# Nanobody changes against a Parvularculaceae DUF5666 protein

The target was a DUF5666 domain-containing protein from Parvularculaceae, and the sequence used may represent one domain of it.

Target sequence: MLPPLRGALAVKLTGVSGFTGHGSVHYAAMEQGGVLTVSLSGVAGRRADIFADGERAASIAITNGRASATFSSTKGDKLPALADGAHIDIRQNGDIVLSGVLTRV

Starting nanobody (VHH): QLQLVESGGGLVQAGGSLRLSCTASGSAWLMGWFRQGPGKEREFVAVIVIPGDVTYYVDSVKGRFTISRDNAKNTLYLQMNSLKSEDTAVYYCAALADEDEDFSEYWGKGTRVTVSS

In silico complex, binder last:
Amino acid sequence: MLPPLRGALAVKLTGVSGFTGHGSVHYAAMEQGGVLTVSLSGVAGRRADIFADGERAASIAITNGRASATFSSTKGDKLPALADGAHIDIRQNGDIVLSGVLTRV
Amino acid sequence: QLQLVESGGGLVQAGGSLRLSCTASGSAWLMGWFRQGPGKEREFVAVIVIPGDVTYYVDSVKGRFTISRDNAKNTLYLQMNSLKSEDTAVYYCAALADEDEDFSEYWGKGTRVTVSS
Repeated sequence: MLPPLRGALAVKLTGVSGFTGHGSVHYAAMEQGGVLTVSLSGVAGRRADIFADGERAASIAITNGRASATFSSTKGDKLPALADGAHIDIRQNGDIVLSGVLTRV
Repeated sequence: QLQLVESGGGLVQAGGSLRLSCTASGSAWLMGWFRQGPGKEREFVAVIVIPGDVTYYVDSVKGRFTISRDNAKNTLYLQMNSLKSEDTAVYYCAALADEDEDFSEYWGKGTRVTVSS
């Protein structure tokens, strides 16, 4: 597995605009697609949207302030190709609540 | 520090089966198997993304090898069936794990698999 261990991207998301939650996002580029893993904590509500470079990539369910989900283009999820430097943000009701920038691990 | 300990290697006849294990001392978001044959560079074999159990294999092992894990034991497995002489290698367990502010890559010491004709 050369791409995931050598080309894997990750970011620790932090709260913006007074929101205090946290997140981790991992992206593993595969030869014909990718796998995005998102983990959130300290985020209120029942759902959030995951944006990459201004485009909505996925939606995630929240339970008791926590969320964890994996999205895979090889399993049929619509997932944009992500590169080093991609801006990731988590949005609720139009507000950006967490953000960060994907970088090579 | 995440530690990875492989086991289960050995000598096996072509066409046989072997199961490798890798016990992790902590959590990882991605774990996988690599191998290095005699005189060759280390190559990818299989990977599992821990949330969602998404797997990917190198083409040469698809249909013969299965990667899996036991969450309760923090153990990754590689079931190797229909073994061929070209599968002879030292097999390494690898993981990507979160640190407080960063991410780290960890490797085991490897377990030797020899497939005889």

Residues are numbered sequentially along each chain, not by an antibody convention. The target site combined strand residues, including K12, H26, M30, V35, T37, T70 and S72, with loop residues such as M1 to L5, Q32, T74, K75 and V105.

All structures and effects on binding were computational judgments from a modelled interface, not measurements. Each step changed the best design so far, called the reference, and was compared with it.

## Step 1: E101->P

Binder E101, which had no steady target contact, became proline. Against the reference, the change likely tied on binding and was not kept. Proline made no steady contact either. Binder D98 and E99 lost hydrogen bonds to target H26 and K12, while binder W29 gained target A28, suggesting that those bonds were dispensable or compensated.

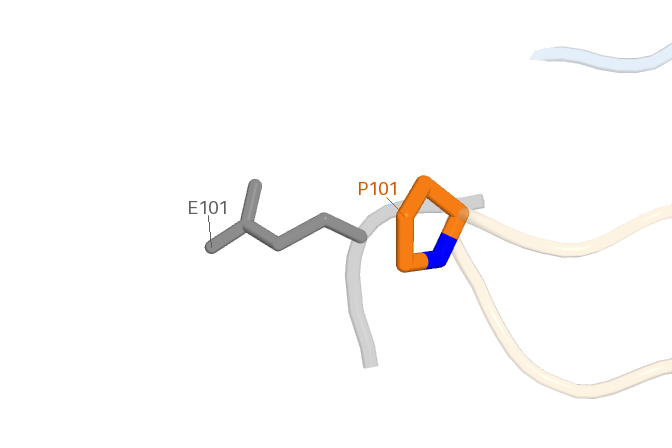
The binder's E101->P change, with the old side chain gray and the new one orange; target residues, blue in other close-ups, are too distant to be drawn. Dashes in these pictures mark polar contacts in a single prediction; some don't hold up in repeat predictions, and the text doesn't count them.

## Step 2: W29->S, P51->T, V54->Q

Binder W29 lay against target H26, and binder V54 against target S72 and K75. Binder P51 touched target T37 and made a backbone hydrogen bond to target T70. The predicted verdict on replacing all three was reduced binding. The variant could not be placed reliably, perhaps because the polar replacements removed too much nonpolar packing.

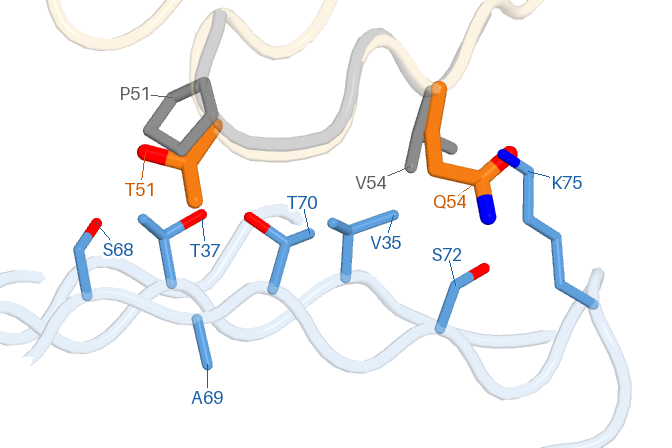
V54->Q and P51->T, laid onto the earlier design's pose, near target V35, T37, T70, S72 and K75.

## Step 3: D53->Y, E105->M

Neither binder D53 nor E105 touched the target consistently. What the changes did to predicted binding was leave it as it was, so the reference stayed. Tyrosine and methionine also found no lasting partner, which probably left their added hydrophobic surface unused.

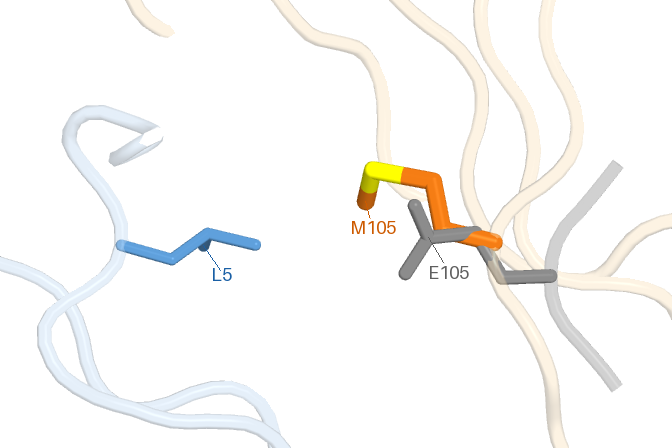
E105->M beside target L5.

## Step 4: F103->S

Serine replaced binder F103, whose ring rested on target A10, V11, K12, H26 and V105. Against the reference, this likely tied on binding and was set aside. Serine had no stable contact, but binder W29 gained target Y27 and A28, and binder Y56 hydrogen-bonded to target S72. These gains may have offset the missing ring.

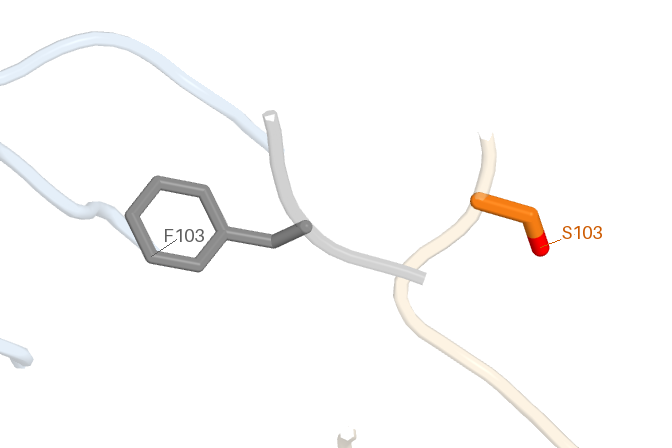
F103->S, with the old binder laid onto the new pose and no target residue near enough to draw.

## Step 5: V49->N, P51->H, V54->W

Binder V49 touched target V35, binder P51 met target T37 and T70, and binder V54 met target S72 and K75. The computed verdict on these changes was reduced binding. No dependable pose emerged. A polar amide facing target V35, or two bulky rings in one short loop, may have spoiled the fit.

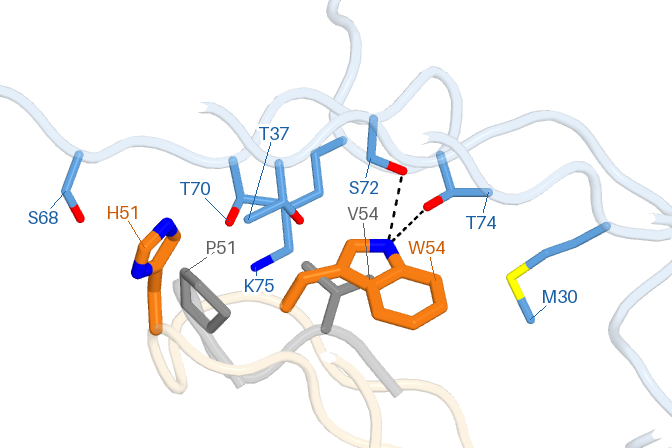
V54->W and P51->H near target M30, T37, T70, S72 and K75.

## Step 6: Y56->F, D98->V, D102->Y

Binder Y56 lay on target M30. Binder D98 formed a salt bridge with target K12 and a hydrogen bond with target H26, while binder D102 grazed target K12. Together the changes strengthened predicted binding, and the variant became the reference.

The pose shifted. Binder F56 settled against target M30, Q32, V35 and T74, binder V98 packed against target H26, and binder Y102 only brushed target A10 and V105. Binder W29 gained a hydrogen bond to target T37. Losing the hydroxyl plausibly let ring 56 sit better against methionine and valine, although no change was tested alone.

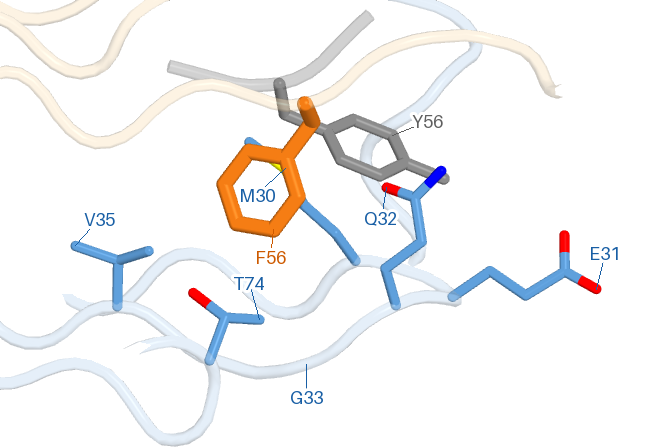
Y56->F among target M30, Q32, V35 and T74.

## Step 7: D100->N, Y102->K

Binder D100 lay against target K12, and binder Y102 skimmed target A10 and V105. Against the reference, the pair likely tied on binding and was not carried forward. Binder N100 had no steady contact, and binder K102 only grazed target V105. Both positions seemed peripheral in this pose.

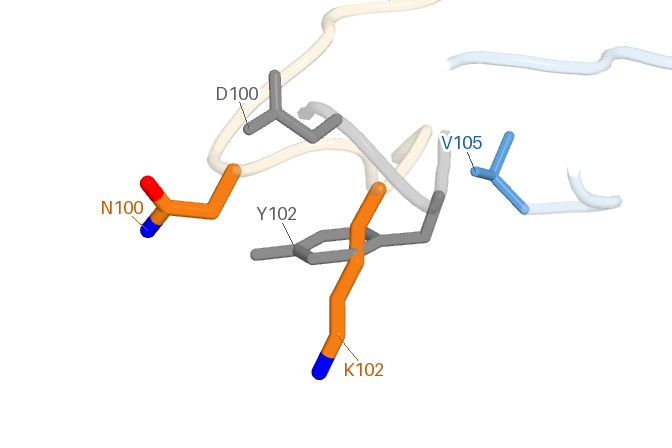
D100->N and Y102->K near target V105, with the old binder laid onto the new pose.

## Step 8: V49->L, V54->T, D100->S

Binder V49 and V54 both touched target V35, the latter also reaching target S72 and K75, while binder D100 met target K12. The predicted verdict was greatly reduced binding, and the complex had no reliable arrangement. Since position 100 had just tolerated losing its charge, suspicion fell on crowding by leucine or the polarity of threonine.

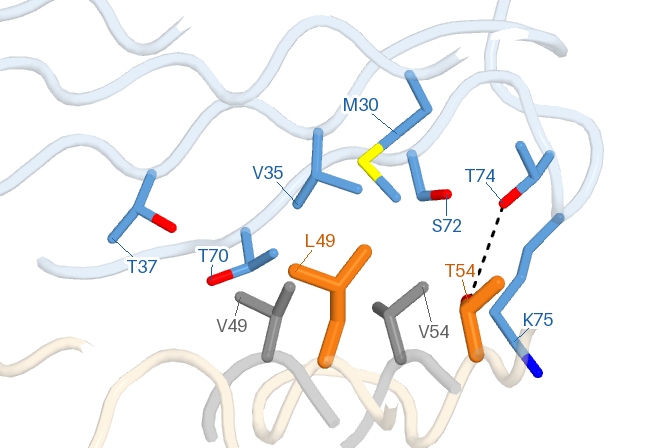
V54->T and V49->L near target M30, V35, T37, S72 and K75.

## Step 9: F56->Y, F103->S, E105->M

Binder F56 contacted target M30, Q32, V35 and T74, and binder F103 covered target A8, L9, H26 and V105. Binder E105 touched target M1 and L2, hydrogen-bonding to the M1 backbone. The changes were predicted to weaken binding.

Tyrosine retained only target M30, serine only target V105, and methionine only target L2. Binder W29 also lost its hold on target T37. Thinner packing at any of these places could have been responsible.

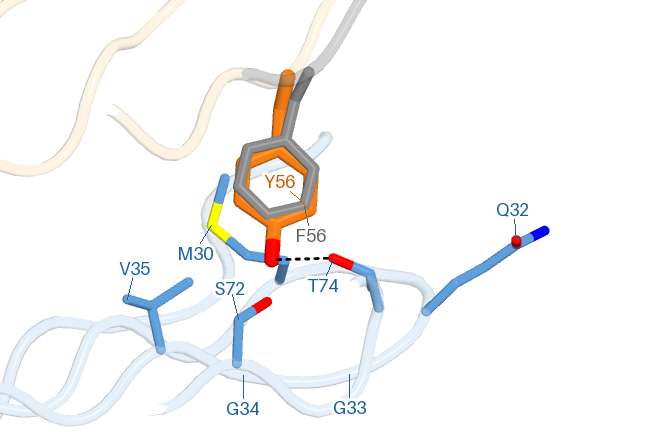
F56->Y with target M30, Q32, V35, S72 and T74.

## Step 10: L96->Y

Binder L96, which rested on target L2, became tyrosine. Against the reference, this likely won on binding, and it was carried forward.

Binder Y96 lay against target L5. Binder F44 and V47 picked up target P3 and P4 as binder F34 released them, and binder W29 gained target A8 while losing packing on target T37. The gain belonged to this single change, perhaps because the larger ring seated the target's hydrophobic N-terminal segment better against the nanobody framework.

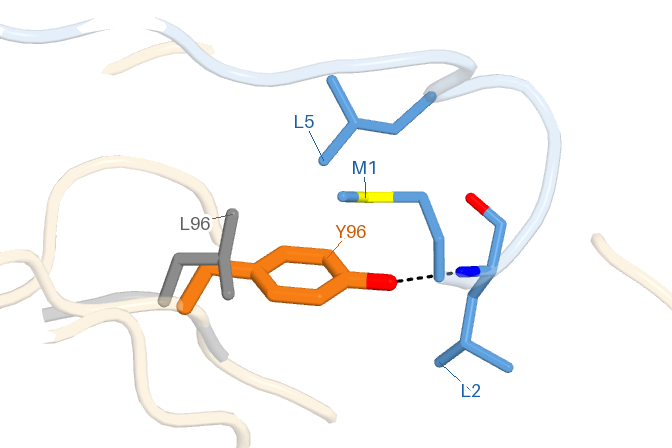
L96->Y beside target M1, L2 and L5.

## Step 11: P51->L, E101->I, F103->A

Binder P51 met target T37 and T70, binder E101 brushed target A10, V11, T103 and V105, and binder F103 lay among target M1, L5, A8 and V105. The modelled verdict was reduced binding.

Leucine kept proline's contacts and added target S68 and A69, and isoleucine reached target A10 and K12. Alanine had no steady partner, and binder W29 lost its hydrogen bond to target T37. These losses may have outweighed the new packing.

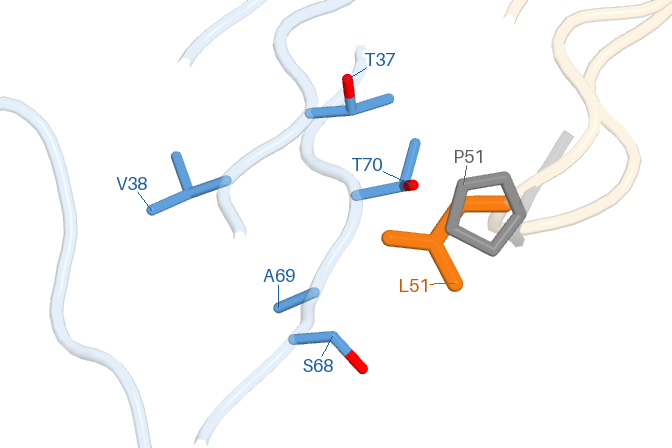
P51->L with target T37, S68, A69 and T70.

## Step 12: F56->Y, E105->V

Binder F56 occupied the patch formed by target M30, Q32, V35 and T74, while binder E105 lightly touched target M1 and L2. What the pair did to predicted binding was weaken it. In a shifted pose, tyrosine left that patch for target P4, and valine met target L2. This again suggested that the patch accommodated a hydroxyl poorly.

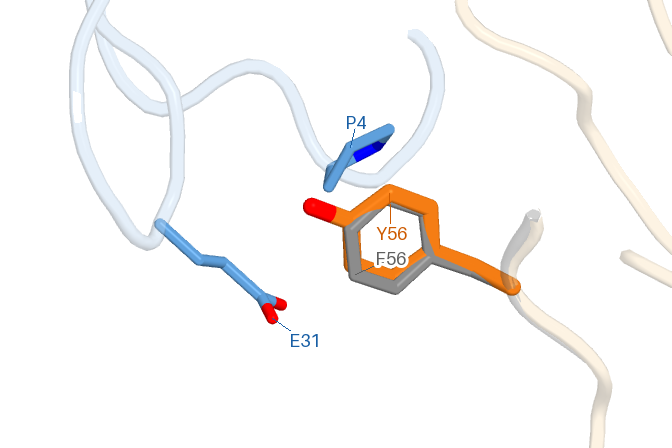
F56->Y near target P4 and E31, with the old binder laid onto the new pose.

## Step 13: F103->A

Binder F103, nestled among target M1, L5, A8 and V105, was cut back to alanine. Against the reference, this likely lost on binding. Alanine kept only target V105, binder W29 lost its hydrogen bond to target T37, and binder V98 left target H26. Serine had been tolerated here in step 4, so the ring apparently mattered more in the later pose, where it met the target's N-terminal segment.

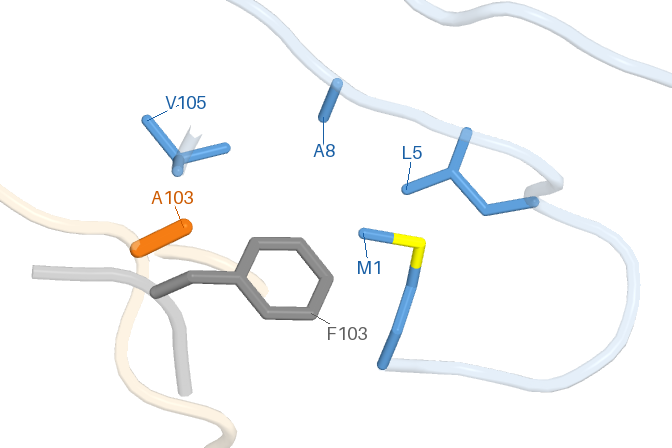
F103->A among target M1, L5, A8 and V105.

## Step 14: V98->E, E101->I

Binder V98 rested on target H26, and binder E101 skimmed target A10, V11, T103 and V105. The predicted verdict was reduced binding. Binder E98 only grazed target K12, without restoring the salt bridge that aspartate had made, and isoleucine found no steady contact. Losing valine's packing was a plausible cause, but the change at 101 could also have contributed.

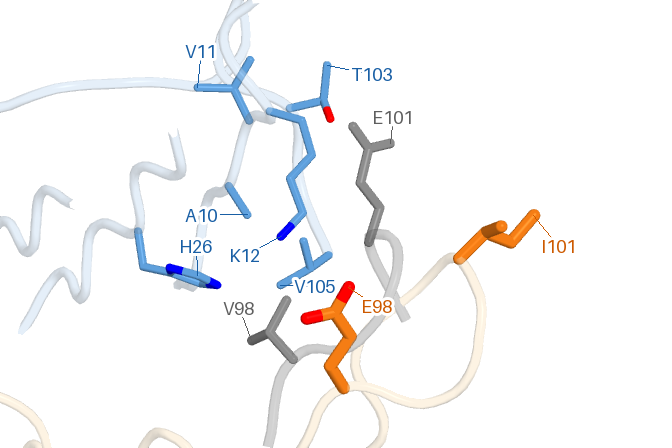
V98->E and E101->I near target A10, K12, H26 and V105.

## Step 15: G52->N, V98->G

Binder G52 lay just within reach of target T70 and K75, and binder V98 touched target H26. The changes weakened predicted binding sharply, leaving no trustworthy pose. Glycine at 98 removed a packing side chain and may have loosened its loop, while asparagine at 52 may have crowded another.

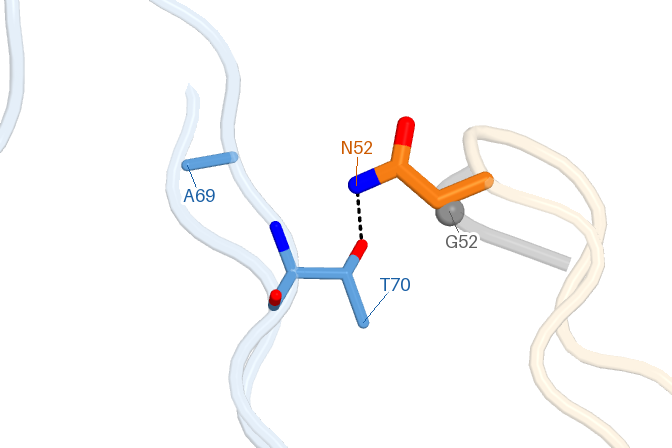
G52->N beside target A69 and T70.

## Step 16: E101->P, E105->R

Both binder glutamates made only glancing contacts, E101 around target A10 and V105, and E105 with target M1 and L2. Against the reference, the pair likely lost on binding by a wide margin.

The pose moved, with proline making no steady contact and arginine grazing target M1. Binder Y96 traded target L5 for A8 and V105, and binder W29 lost its bond to target T37. Proline had been tolerated in step 1, so the cause may have been the charge reversal, or a backbone constraint that mattered only in the later pose.

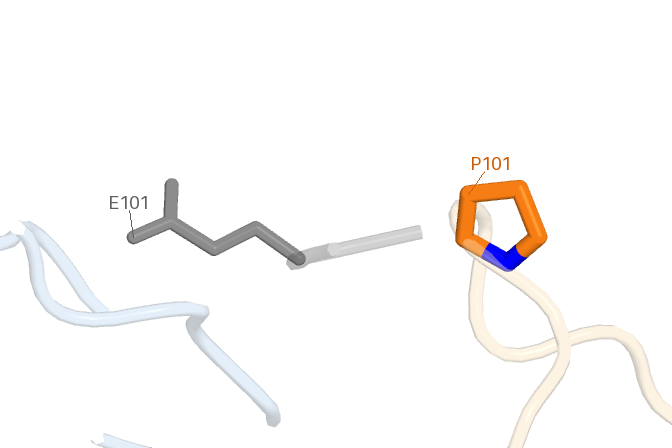
E101->P, with the old binder laid onto the new pose and no target residue close enough to show.

## Step 17: F56->Y, E101->P

Binder F56 sat against target M30, Q32, V35 and T74, while binder E101 made only light contact around target A10. The computed verdict was greatly reduced binding, and the binder could not be positioned with confidence. The starting design had tolerated tyrosine and proline together in step 1, so their cost seemed to depend on the intervening changes.

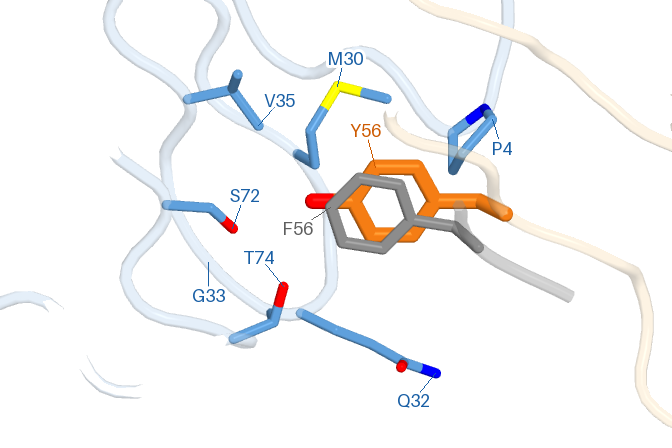
F56->Y near target P4, M30, Q32, V35 and T74.

## Step 18: P51->L, V54->I

Binder P51 touched target T37 and bonded through its backbone to target T70, and binder V54 lay on target S72 and K75. The changes were predicted to strengthen binding, and the variant became the reference.

Leucine kept the backbone bond and packed against target S68 and A69, while isoleucine added target T70 to valine's contacts. Slightly larger aliphatic groups probably covered this strand better, though their separate contributions were unknown. The result also suggested that leucine had not caused the loss in step 11.

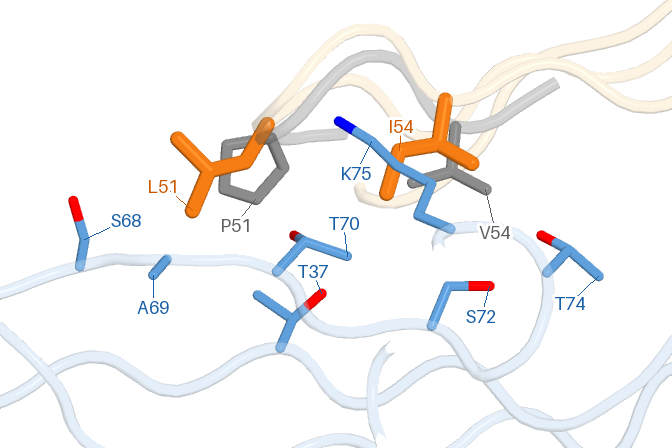
V54->I and P51->L along target S68, A69, T70, S72 and K75.

## Step 19: E99->D, E101->I, E105->M

Binder E99 had no steady partner, binder E101 now hydrogen-bonded to the backbone of target K12, and binder E105 grazed target M1. What the changes did to predicted binding was weaken it greatly.

Aspartate and isoleucine made no lasting contact, and methionine only brushed target L5. Binder W29 lost its bond to target T37, and binder V98 left target H26. Isoleucine's side chain could not replace glutamate's hydrogen bond, which may explain part of the loss.

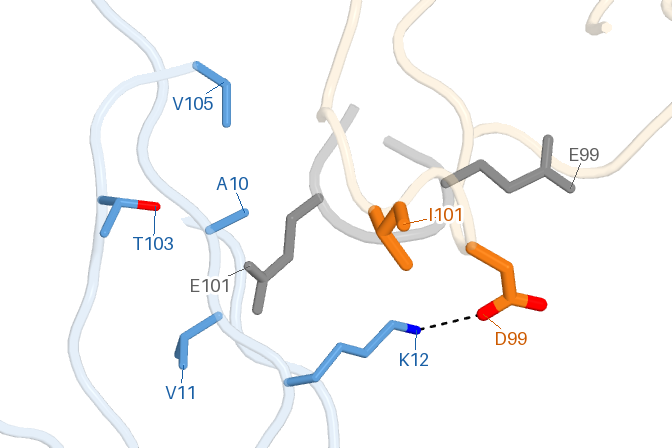
E101->I and E99->D near target A10, V11, K12 and V105.

## The final design

The best design came from step 18 and carried P51->L, V54->I, Y56->F, L96->Y, D98->V and D102->Y. Its predicted binding was far better than that of the start, and its modelled interface was moderately confident.

Final sequence: QLQLVESGGGLVQAGGSLRLSCTASGSAWLMGWFRQGPGKEREFVAVIVILGDITFYVDSVKGRFTISRDNAKNTLYLQMNSLKSEDTAVYYCAAYAVEDEYFSEYWGKGTRVTVSS

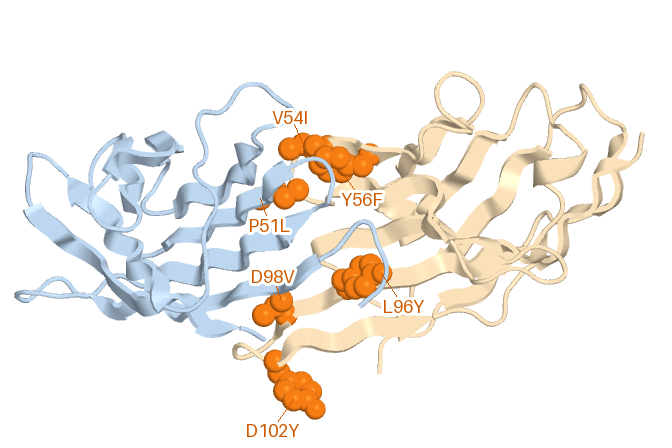
The whole final complex, with the target pale blue, the binder pale orange and side chains that differ from the start as orange spheres.

## What this target wanted from a binder

The predictions favored aliphatic side chains along the target's strands: binder V49 on target V35 and T70, binder L51 on target S68 and A69, binder I54 on target T70, S72 and K75, and binder V98 on target H26. They also favored binder F56 on the patch around target M30, and retained binder W29 across target H26 to A28, with a hydrogen bond to target T37. All these preferences were inferred from grouped changes.

The clearest evidence concerned aromatic rings at binder 96 and 103, where single changes supported tyrosine and phenylalanine against the target's N-terminal segment. Binder F34, F44 and W107 also lined that segment. At target K12, binder D100 supplied a salt bridge and binder E101 a hydrogen bond to the backbone, although each had been replaceable in an earlier design.

The predictions disfavored shrinking binder F103 once it met that segment. They also went against combinations that restored tyrosine at 56, put polar or very bulky groups at 49, 51 and 54, replaced valine at 98 with glutamate or glycine, or removed the glutamates at 101 and 105 from the later designs.